# Nanobody variants against PhoU

The target was PhoU, the phosphate-specific transport system accessory protein from Bacillota. Its binding site was a mostly helical surface where leucines lay among charged and polar residues.

Target sequence: MRKTFDAELQELNAEMIDMAAAAEDVIDAVTQSLTSADHDAAKGAVEMTKHMDQMERDIENRCLRLLLQQQPVARDLRTISAALKMVTDLQRIGDQCANIAELSGLLGNPGSSQAMKDIRTMSQKAGIMVKRSIFAYANRDTSSAREVVDLDDEVDRLFQAVKHELVELIVNNRGEADQAIDLIIIAKYLERIADHAVNIAQWAIYCVTGELAG

Starting nanobody (VHH): QVQLVESGGGLVQPGGSLRLSCVASGFTFSTDSWYFMGWFRQAPGKEREGLSLIGLWGGGQTSYSDSVKGRFTISRDNAKNTVYLQMNSLKPEDTAVYYCVAYRFAGGSTAEYWGQGTQVTVSS

Here is the predicted structure of the unmutated complex.
């Protein structure tokens, strides 16, 4: 019945929104640790990702409970399927953030180069993409979900720009090559975070339409 | 094709135990993280009732209905592609056809698969 199942679906949506907010907070924290060389912020970010692991388990448990209730209709199965896929993408976003935090703990002072400005912009856009993709799912808003897919083009362009800028740094300053390589790796992790947000948005569209976004 | 084959049903006295098995084919437990498997039952004249599910991904999250919590235990053996339901302290009310189920949530599709069912009868 009906009212209990719908109430549990609303709790599922609330839990998904909370986990997306946690992911955005972690992205912001690792970005701060990069730009300020703040090793305590990096450790704080890693602890936040452990909280996201528990959120994943709680959401999975709710999905199991929903499946045991009487006869969800095909739309309900798509909603549960989307949530299970999205929570995995959110957990992987947390893993990428933990990887960024670990590398940031090994960096020297990165300064205020154009590459760092572009990395900060990548991080801001990735955070927005993650939050917006889950809100699109929760609100059944395919227009917002398609905007997330379009935003990925900007993150991809920024990643190429960062690579170019850091290759120039390596060519001109061989003593900084290890730091530049680490920053390219960090930018790649941010690009992967954006890819996960696109996956979430595509599942949000599928949940509503039964078709994946192109 | 995914196939589910139940076994282990039969006649048992009240207070007794049975262990149901569900052998899956058409996918491999250890490489496919997008399946839930478990057990439903249907007693004569009643609606189908969900009993327990286990996730085949990660740490294998489990869930139980209140009607069987504490008496039934779901488990899996990845090497044998098999899910088990250990049923203890059986009551006449547990008399039903027990079905194995698998929910697949892979890619852009969802599917559910059901076994043929196995009869469990609890009677003195």
């Amino acid at each position: 019945m009906r009212k209990t199942f719908d109430a549990e679906l609303q709790e599922l949506n609330a839990e998904m929104i909370d986990m997306a907010a946690a992911a955005e907070d972690v992205i912001d924290a690792v970005t701060q640790s990069l730009t300020s060389a703040d090793h305590d912020a990096a450790k704080g970010a890693v602890e936040m990702t452990k909280h996201m692991d528990q959120m994943e388990r709680d959401i999975e448990n709710r999905c199991l409970r929903l499946l045991l209730q009487q006869q969800p209709v095909a739309r309900d199965l798509r909603t549960i399927s989307a949530a299970l896929k999205m929570v995995t993408d959110l957990q992987r976003i947390g893993d990428q953030c933990a990887n960024i935090a670990e590398l940031s703990g090994l960096l020297g002072n990165p300064g205020s180069s154009q590459a760092m400005k572009d990395i900060r912009t990548m991080s801001q856009k990735a955070g927005i993409m993650v939050k917006r993709s889950i809100f699109a799912y929760a609100n059944r808003d395919t227009s917002s979900a398609r905007e997330v897919v379009d935003l990925d083009d900007e993150v991809d362009r920024l990643f190429q720009a960062v690579k170019h800028e850091l290759v120039e740094l390596i060519v001109n300053n061989r003593g900084e090559a290890d730091q530049a390589i680490d920053l390219i790796i960090i930018a790649k992790y941010l690009e992967r975070i954006a890819d996960h947000a696109v996956n979430i948005a595509q599942w949000a569209i599928y949940c509503v339409t039964g078709e994946l976004a192109g | 094709q995914v196939q589910l084959v139940e076994s282990g049903g039969g006649l048992v006295q009240p207070g007794g135990s049975l262990r149901l098995s569900c052998v899956a084919s058409g996918f491999t437990f250890s490489t496919d993280s997008w399946y839930f498997m478990g057990w439903f039952r249907q007693a004569p004249g009643k609606e189908r009732e969900g009993l327990s599910l286990i996730g085949l991904w990660g740490g294998g999250q489990t869930s139980y209905s209140d009607s069987v919590k504490g008496r039934f235990t779901i488990s899996r053996d990845n090497a044998k592609n098999t899910v088990y339901l250990q049923m203890n302290s059986l009551k006449p009310e547990d008399t039903a056809v027990y079905y194995c189920v698998a929910y697949r949530f892979a890619g852009g599709s969802t599917a559910e698969y059901w076994g043929q069912g196995t009869q469990v009868t609890v009677s003195s």

All structures and outcomes here were predicted rather than measured, and real binding may differ. Numbering runs sequentially along each chain, not by an antibody scheme.

At the start, binder F36, F40, L53, S63, Y103 and F105 covered the target's L64, L67 and L68. Binder W34 lay against target L84, K85 and T88, while CDR3 also reached target L77, S81 and Y206.

## Round 1: position 36

Changing F to V at position 36, in CDR1, was computed to be strongly favorable, and this variant became the working design. The phenylalanine had rested against target L64, L67 and L84, whereas valine kept only L64 and L67. The contacts alone did not explain the gain, though the ring may have crowded the interface.

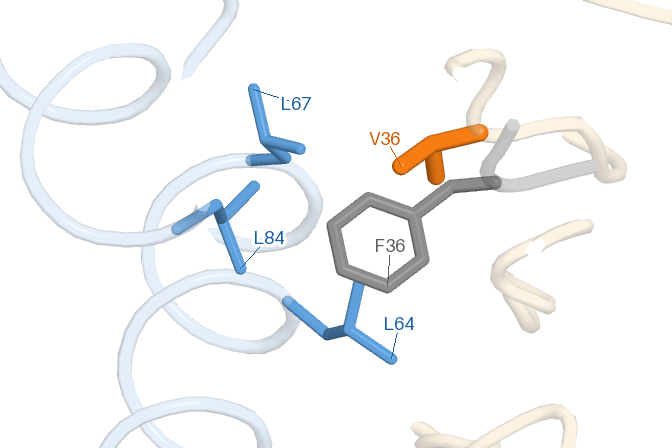
F to V at position 36, with the old side chain in gray, the new one in orange and target L64, L67 and L84 in blue. Dashes in these pictures mark polar contacts in a single prediction; a bond that most other predictions lack is treated as absent in the text.

## Round 2: position 55

With G to I at position 55, in CDR2, the nanobody was far more likely to bind, by the model, and the edit was kept. Glycine had only grazed target L64. Isoleucine packed against both L64 and E60, probably filling empty space beside that helix. The gain came even though binder W34 lost target L84 and binder V36 lost target L67.

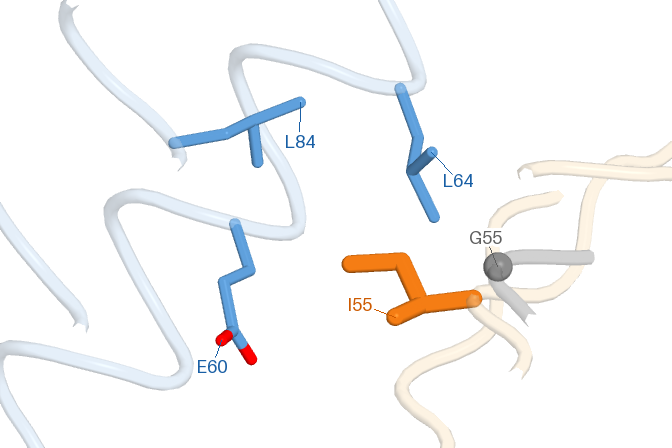
G to I at position 55, with target E60, L64 and L84.

## Round 3: positions 34, 107, 110 and 112

Together, W to N at position 34, G to I at position 107, T to I at position 110 and E to I at position 112 were computed to be favorable, and all were carried forward.

In CDR1, asparagine replaced tryptophan's packing against target K85 and T88 with a hydrogen bond to K85. In CDR3, I107 traded glycine's backbone bond to target K85 for contact with Q202, W203, Y206 and L212. Binder I110 settled against target L77, R78, S81, W203 and Y206, where threonine had only brushed L77 and S81. Binder I112 firmed up a faint contact with target L77.

Elsewhere, binder S33 gained a backbone bond to target K85, and binder W57 engaged K85 and T88. Binder T62 and F105 lost backbone bonds to target N61 and K85, respectively. Burying more nonpolar surface plausibly helped, but no single edit could be credited.

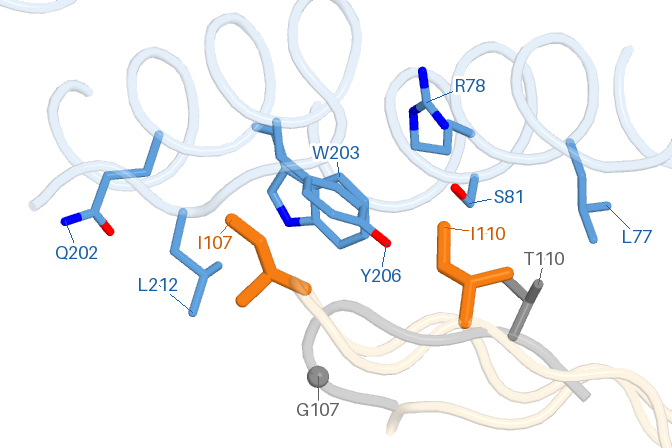
T to I at position 110 and G to I at position 107, with target L77, R78, S81, Q202, W203, Y206 and L212.

## Round 4: position 61

The edit Q to R at position 61, in CDR2, was computed to be neutral and was not kept. Glutamine had hydrogen-bonded to the backbone of target R57 and touched E60, N61 and L64. Arginine formed a salt bridge with target E60 but lost that bond and brought its positive charge near R57, so the effects may have cancelled.

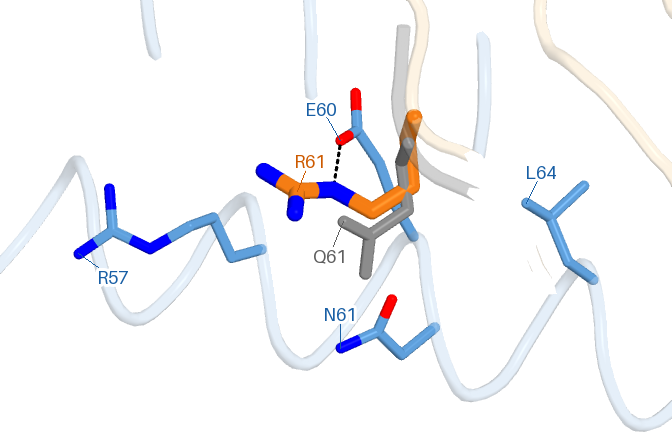
Q to R at position 61, with target R57, E60, N61 and L64.

## Round 5: positions 33, 34, 57 and 110

Combining S to Y at position 33, N to D at position 34, W to A at position 57 and I to W at position 110 made binding less likely, by the model, and the set was dropped. Binder D34 made a salt bridge with target K85, but Y33 lost serine's backbone bond to that lysine. Alanine gave up tryptophan's hold on target L84, K85 and T88. Binder W110, perhaps too bulky for isoleucine's place, met only target A74 and L77. Any of these losses could have contributed.

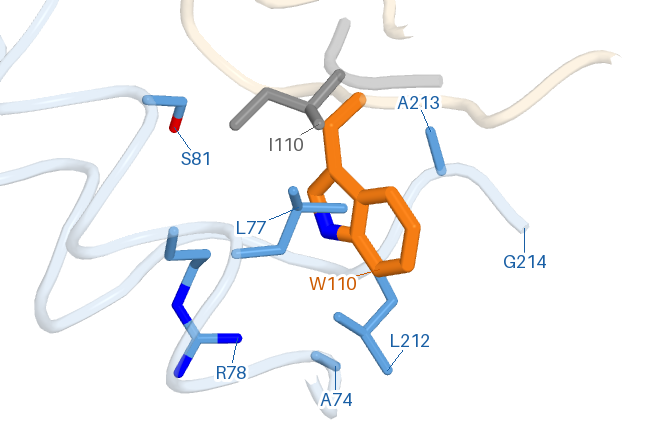
I to W at position 110, with target residues including A74, L77, R78 and S81.

## Round 6: position 61

Predicted binding was essentially unchanged by Q to N at position 61, so the working design kept glutamine. The shorter amide preserved the bond to the backbone of target R57 and added hydrogen bonds to target E60 and N61, but no longer reached L64. Such bonds compete with water, which may have limited their value.

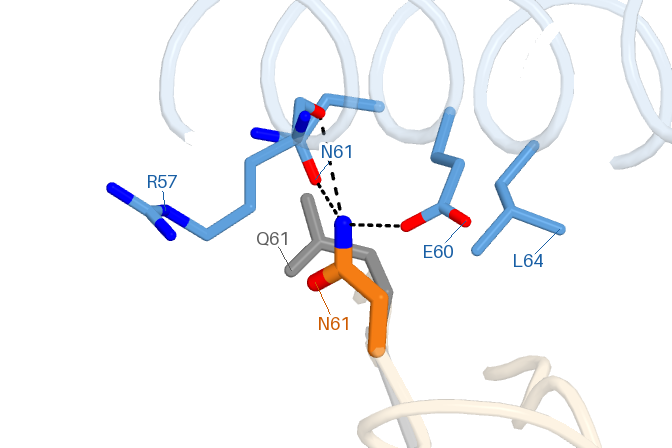
Q to N at position 61, with target R57, E60, N61 and L64.

## Round 7: position 62

Changing T to V at position 62, in CDR2, was computed to make little difference and was not adopted. These similarly sized side chains both only skimmed target N61 and L64, suggesting that the hydroxyl did little at the interface.

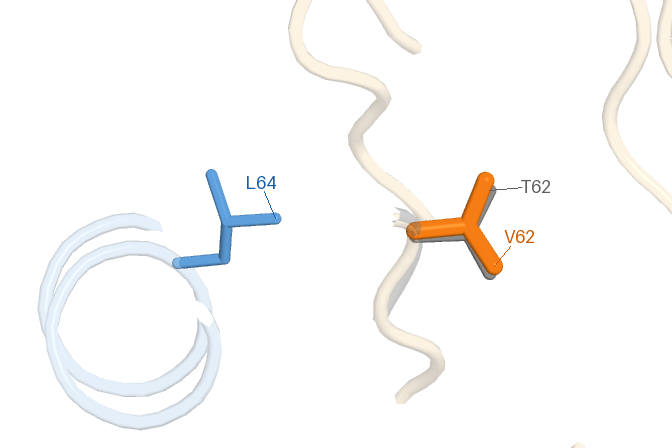
T to V at position 62, with target L64.

## Round 8: position 110

After I to V at position 110, the nanobody was about as likely to bind, by the model, and isoleucine stayed. Valine lost target R78 and S81 but held L77, W203 and Y206, and its backbone bonded to Y206. The nonpolar contacts it retained may have been the ones that mattered.

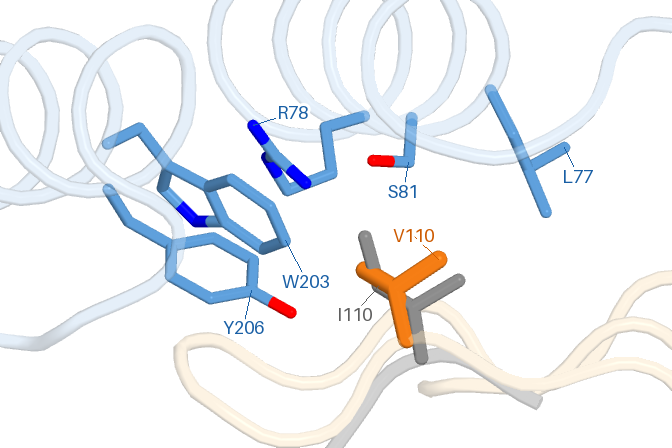
I to V at position 110, with target L77, R78, S81, W203 and Y206.

## Round 9: positions 62, 103, 107 and 108

The set of T to A at position 62, Y to F at position 103, I to T at position 107 and G to D at position 108 was computed to be unfavorable and was discarded. Binder A62 remained marginal, and D108 found no stable partner. Binder F103 kept target L67 but lost L77, while binder T107 retained only target W203. Binder Q61 also lost target R57 and L64, although binder S63 gained a bond to target N61. Thinner CDR3 packing was a plausible cause, but it was not isolated.

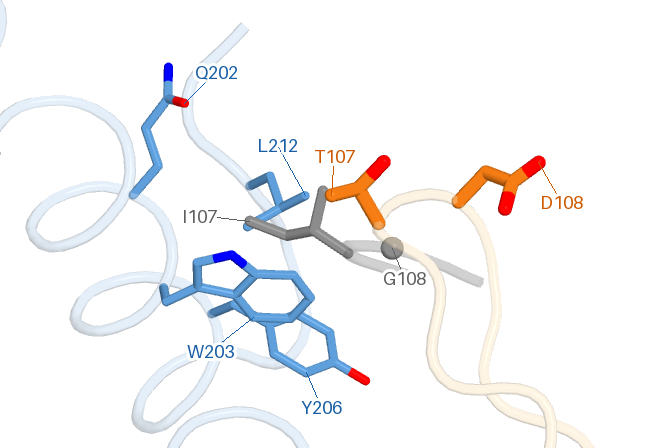
I to T at position 107 and G to D at position 108, with target Q202, W203, Y206 and L212.

## Round 10: position 109

The model was indifferent to S to D at position 109, in CDR3, and the edit was not kept. Both residues made only glancing contact with target Y206, so the new charge probably had little to act on. Binder I110 lost target S81 at no evident cost.

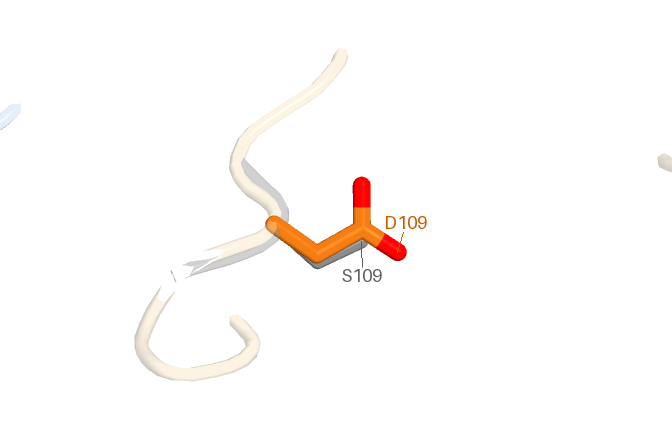
S to D at position 109, with no target residue close enough to draw.

## Round 11: positions 61, 105, 109 and 110

Taken together, Q to R at position 61, F to L at position 105, S to R at position 109 and I to V at position 110 were computed to be neutral, and the working design stood. Binder R61 and V110 repeated their contacts from rounds 4 and 8, and R109 stayed peripheral. Leucine at 105 lost phenylalanine's reach to target L67 and L77 but kept S81, L84 and K85. A smaller nonpolar residue therefore seemed acceptable there, at least in this combination.

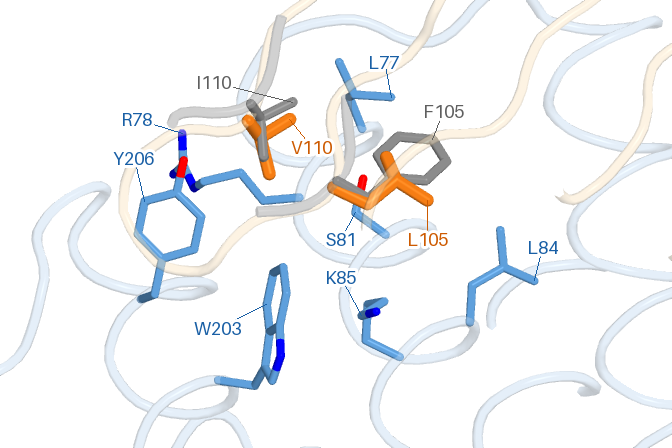
I to V at position 110 and F to L at position 105, with target L77, R78, S81, L84, K85, W203 and Y206.

## Round 12: positions 55, 61, 106 and 108

A variant with I to N at position 55, Q to G at position 61, A to G at position 106 and G to F at position 108 was far less likely to bind, by the model, and was set aside. Binder N55 and G61 hydrogen-bonded to target E60, but neither covered L64. Binder G106 remained marginal, and F108 met target Q202. Further away, binder N34 lost its bond to target K85, and binder F105 lost target L67 and L77. Round 2 made the loss of I55 a likely contributor, though the new glycines may also have loosened the loops.

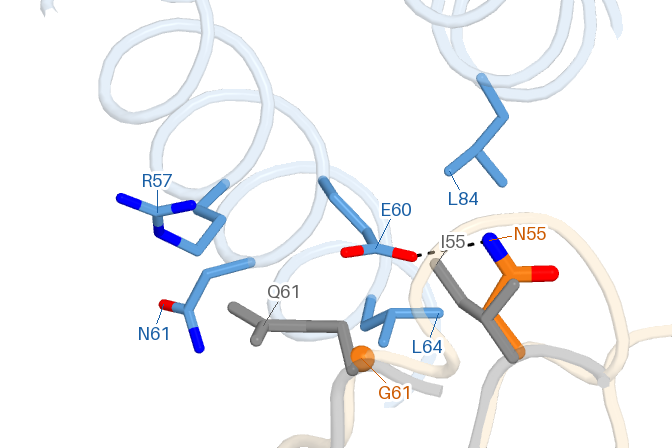
Q to G at position 61 and I to N at position 55, with target R57, E60, N61, L64 and L84.

## Round 13: positions 61, 104, 105 and 110

The edits Q to L at position 61, R to Y at position 104, F to L at position 105 and I to T at position 110 were jointly computed to be unfavorable, and none was kept. Binder L61 lost the bond to the backbone of target R57, and position 104 stayed out of steady contact. Binder L105 again missed target L67 and L77, and binder W57 lost its bond to target T88. Threonine at 110 sat much as valine had, with an extra bond to target Y206. Since L105 was tolerated in round 11, the lost bonds or the more polar residue at 110 may have been responsible.

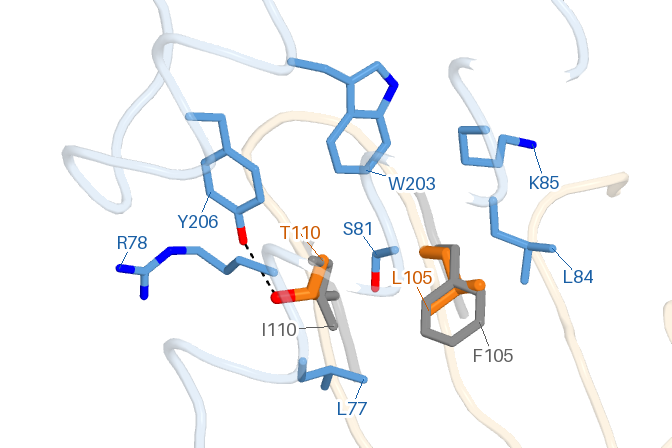
I to T at position 110 and F to L at position 105, with target L77, R78, S81, L84, K85, W203 and Y206.

## Round 14: position 34

Changing N to E at position 34 left binding about as likely, by the model, and asparagine was retained. The hydrogen bond to target K85 gave way to a faint contact, with no salt bridge despite the opposite charges. That bond appeared dispensable.

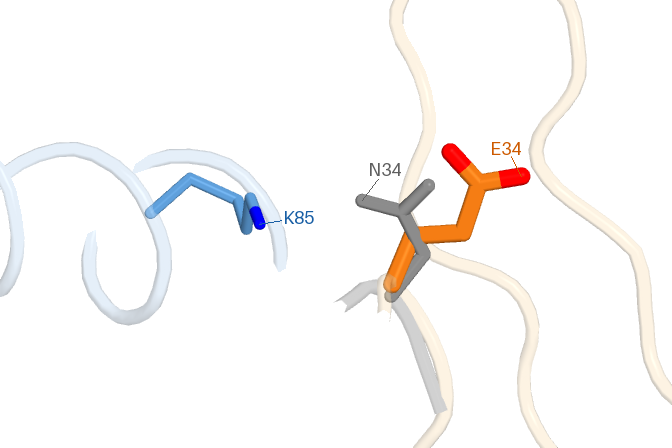
N to E at position 34, with target K85.

## Round 15: position 105

On its own, F to R at position 105 was computed to be unfavorable and was rejected. Arginine hydrogen-bonded to target T88 and the backbone of L84, but gave up packing against L67, L77, S81 and L84 and placed a positive charge beside K85. Binder S33 and W57 lost their contacts with target K85, and W57 its bond to T88. The new bonds apparently could not offset these losses and the charge repulsion.

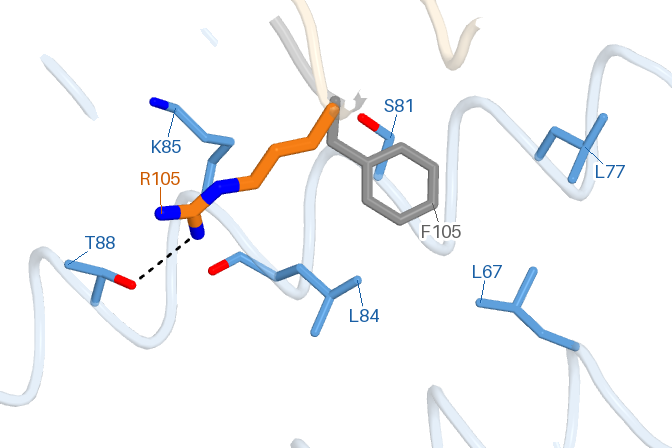
F to R at position 105, with target L67, L77, S81, L84, K85 and T88.

## The best design

The working design from round 3 ranked best overall and was far more likely to bind than the start, by the model. It carried N34, V36, I55, I107, I110 and I112.

Final sequence: QVQLVESGGGLVQPGGSLRLSCVASGFTFSTDSNYVMGWFRQAPGKEREGLSLIILWGGGQTSYSDSVKGRFTISRDNAKNTVYLQMNSLKPEDTAVYYCVAYRFAIGSIAIYWGQGTQVTVSS

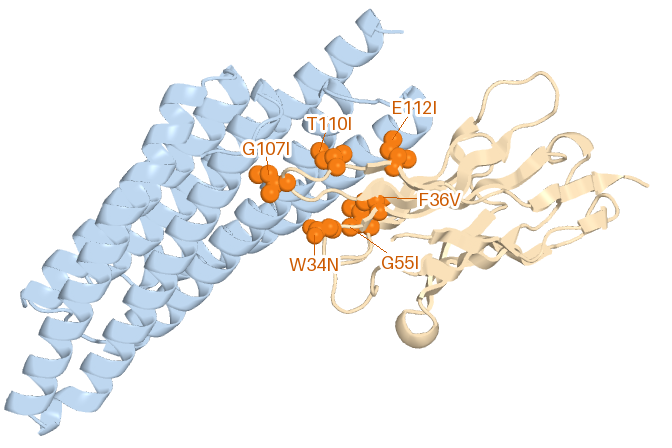
The whole final complex, with the target in pale blue, the binder in pale orange and the side chains that differ from the start as orange spheres.

## What the predictions favored

The predictions favored well-fitted nonpolar side chains over the target's L64, L67 and L68. The clearest gains came from valine rather than phenylalanine at binder position 36 and isoleucine rather than glycine at 55, alongside binder F40 and L53.

In CDR3, position 105 suited a hydrophobic residue facing target S81, L84 and K85, where binder W57 also contributed contacts. Binder Y103, I107, I110 and I112 covered target L77 and the W203 and Y206 patch, with valine serving equally at 110, although support for these residues came mostly from grouped edits.

Binder positions 34, 61, 62 and 109 tolerated the single edits tried, and added hydrogen bonds or salt bridges at 61 brought no predicted gain. The predictions argued against arginine at 105, beside target K85. Less directly, they argued against polar residues at 55, 107 or 110, tryptophan at 110, and removing the binder's W57 ring.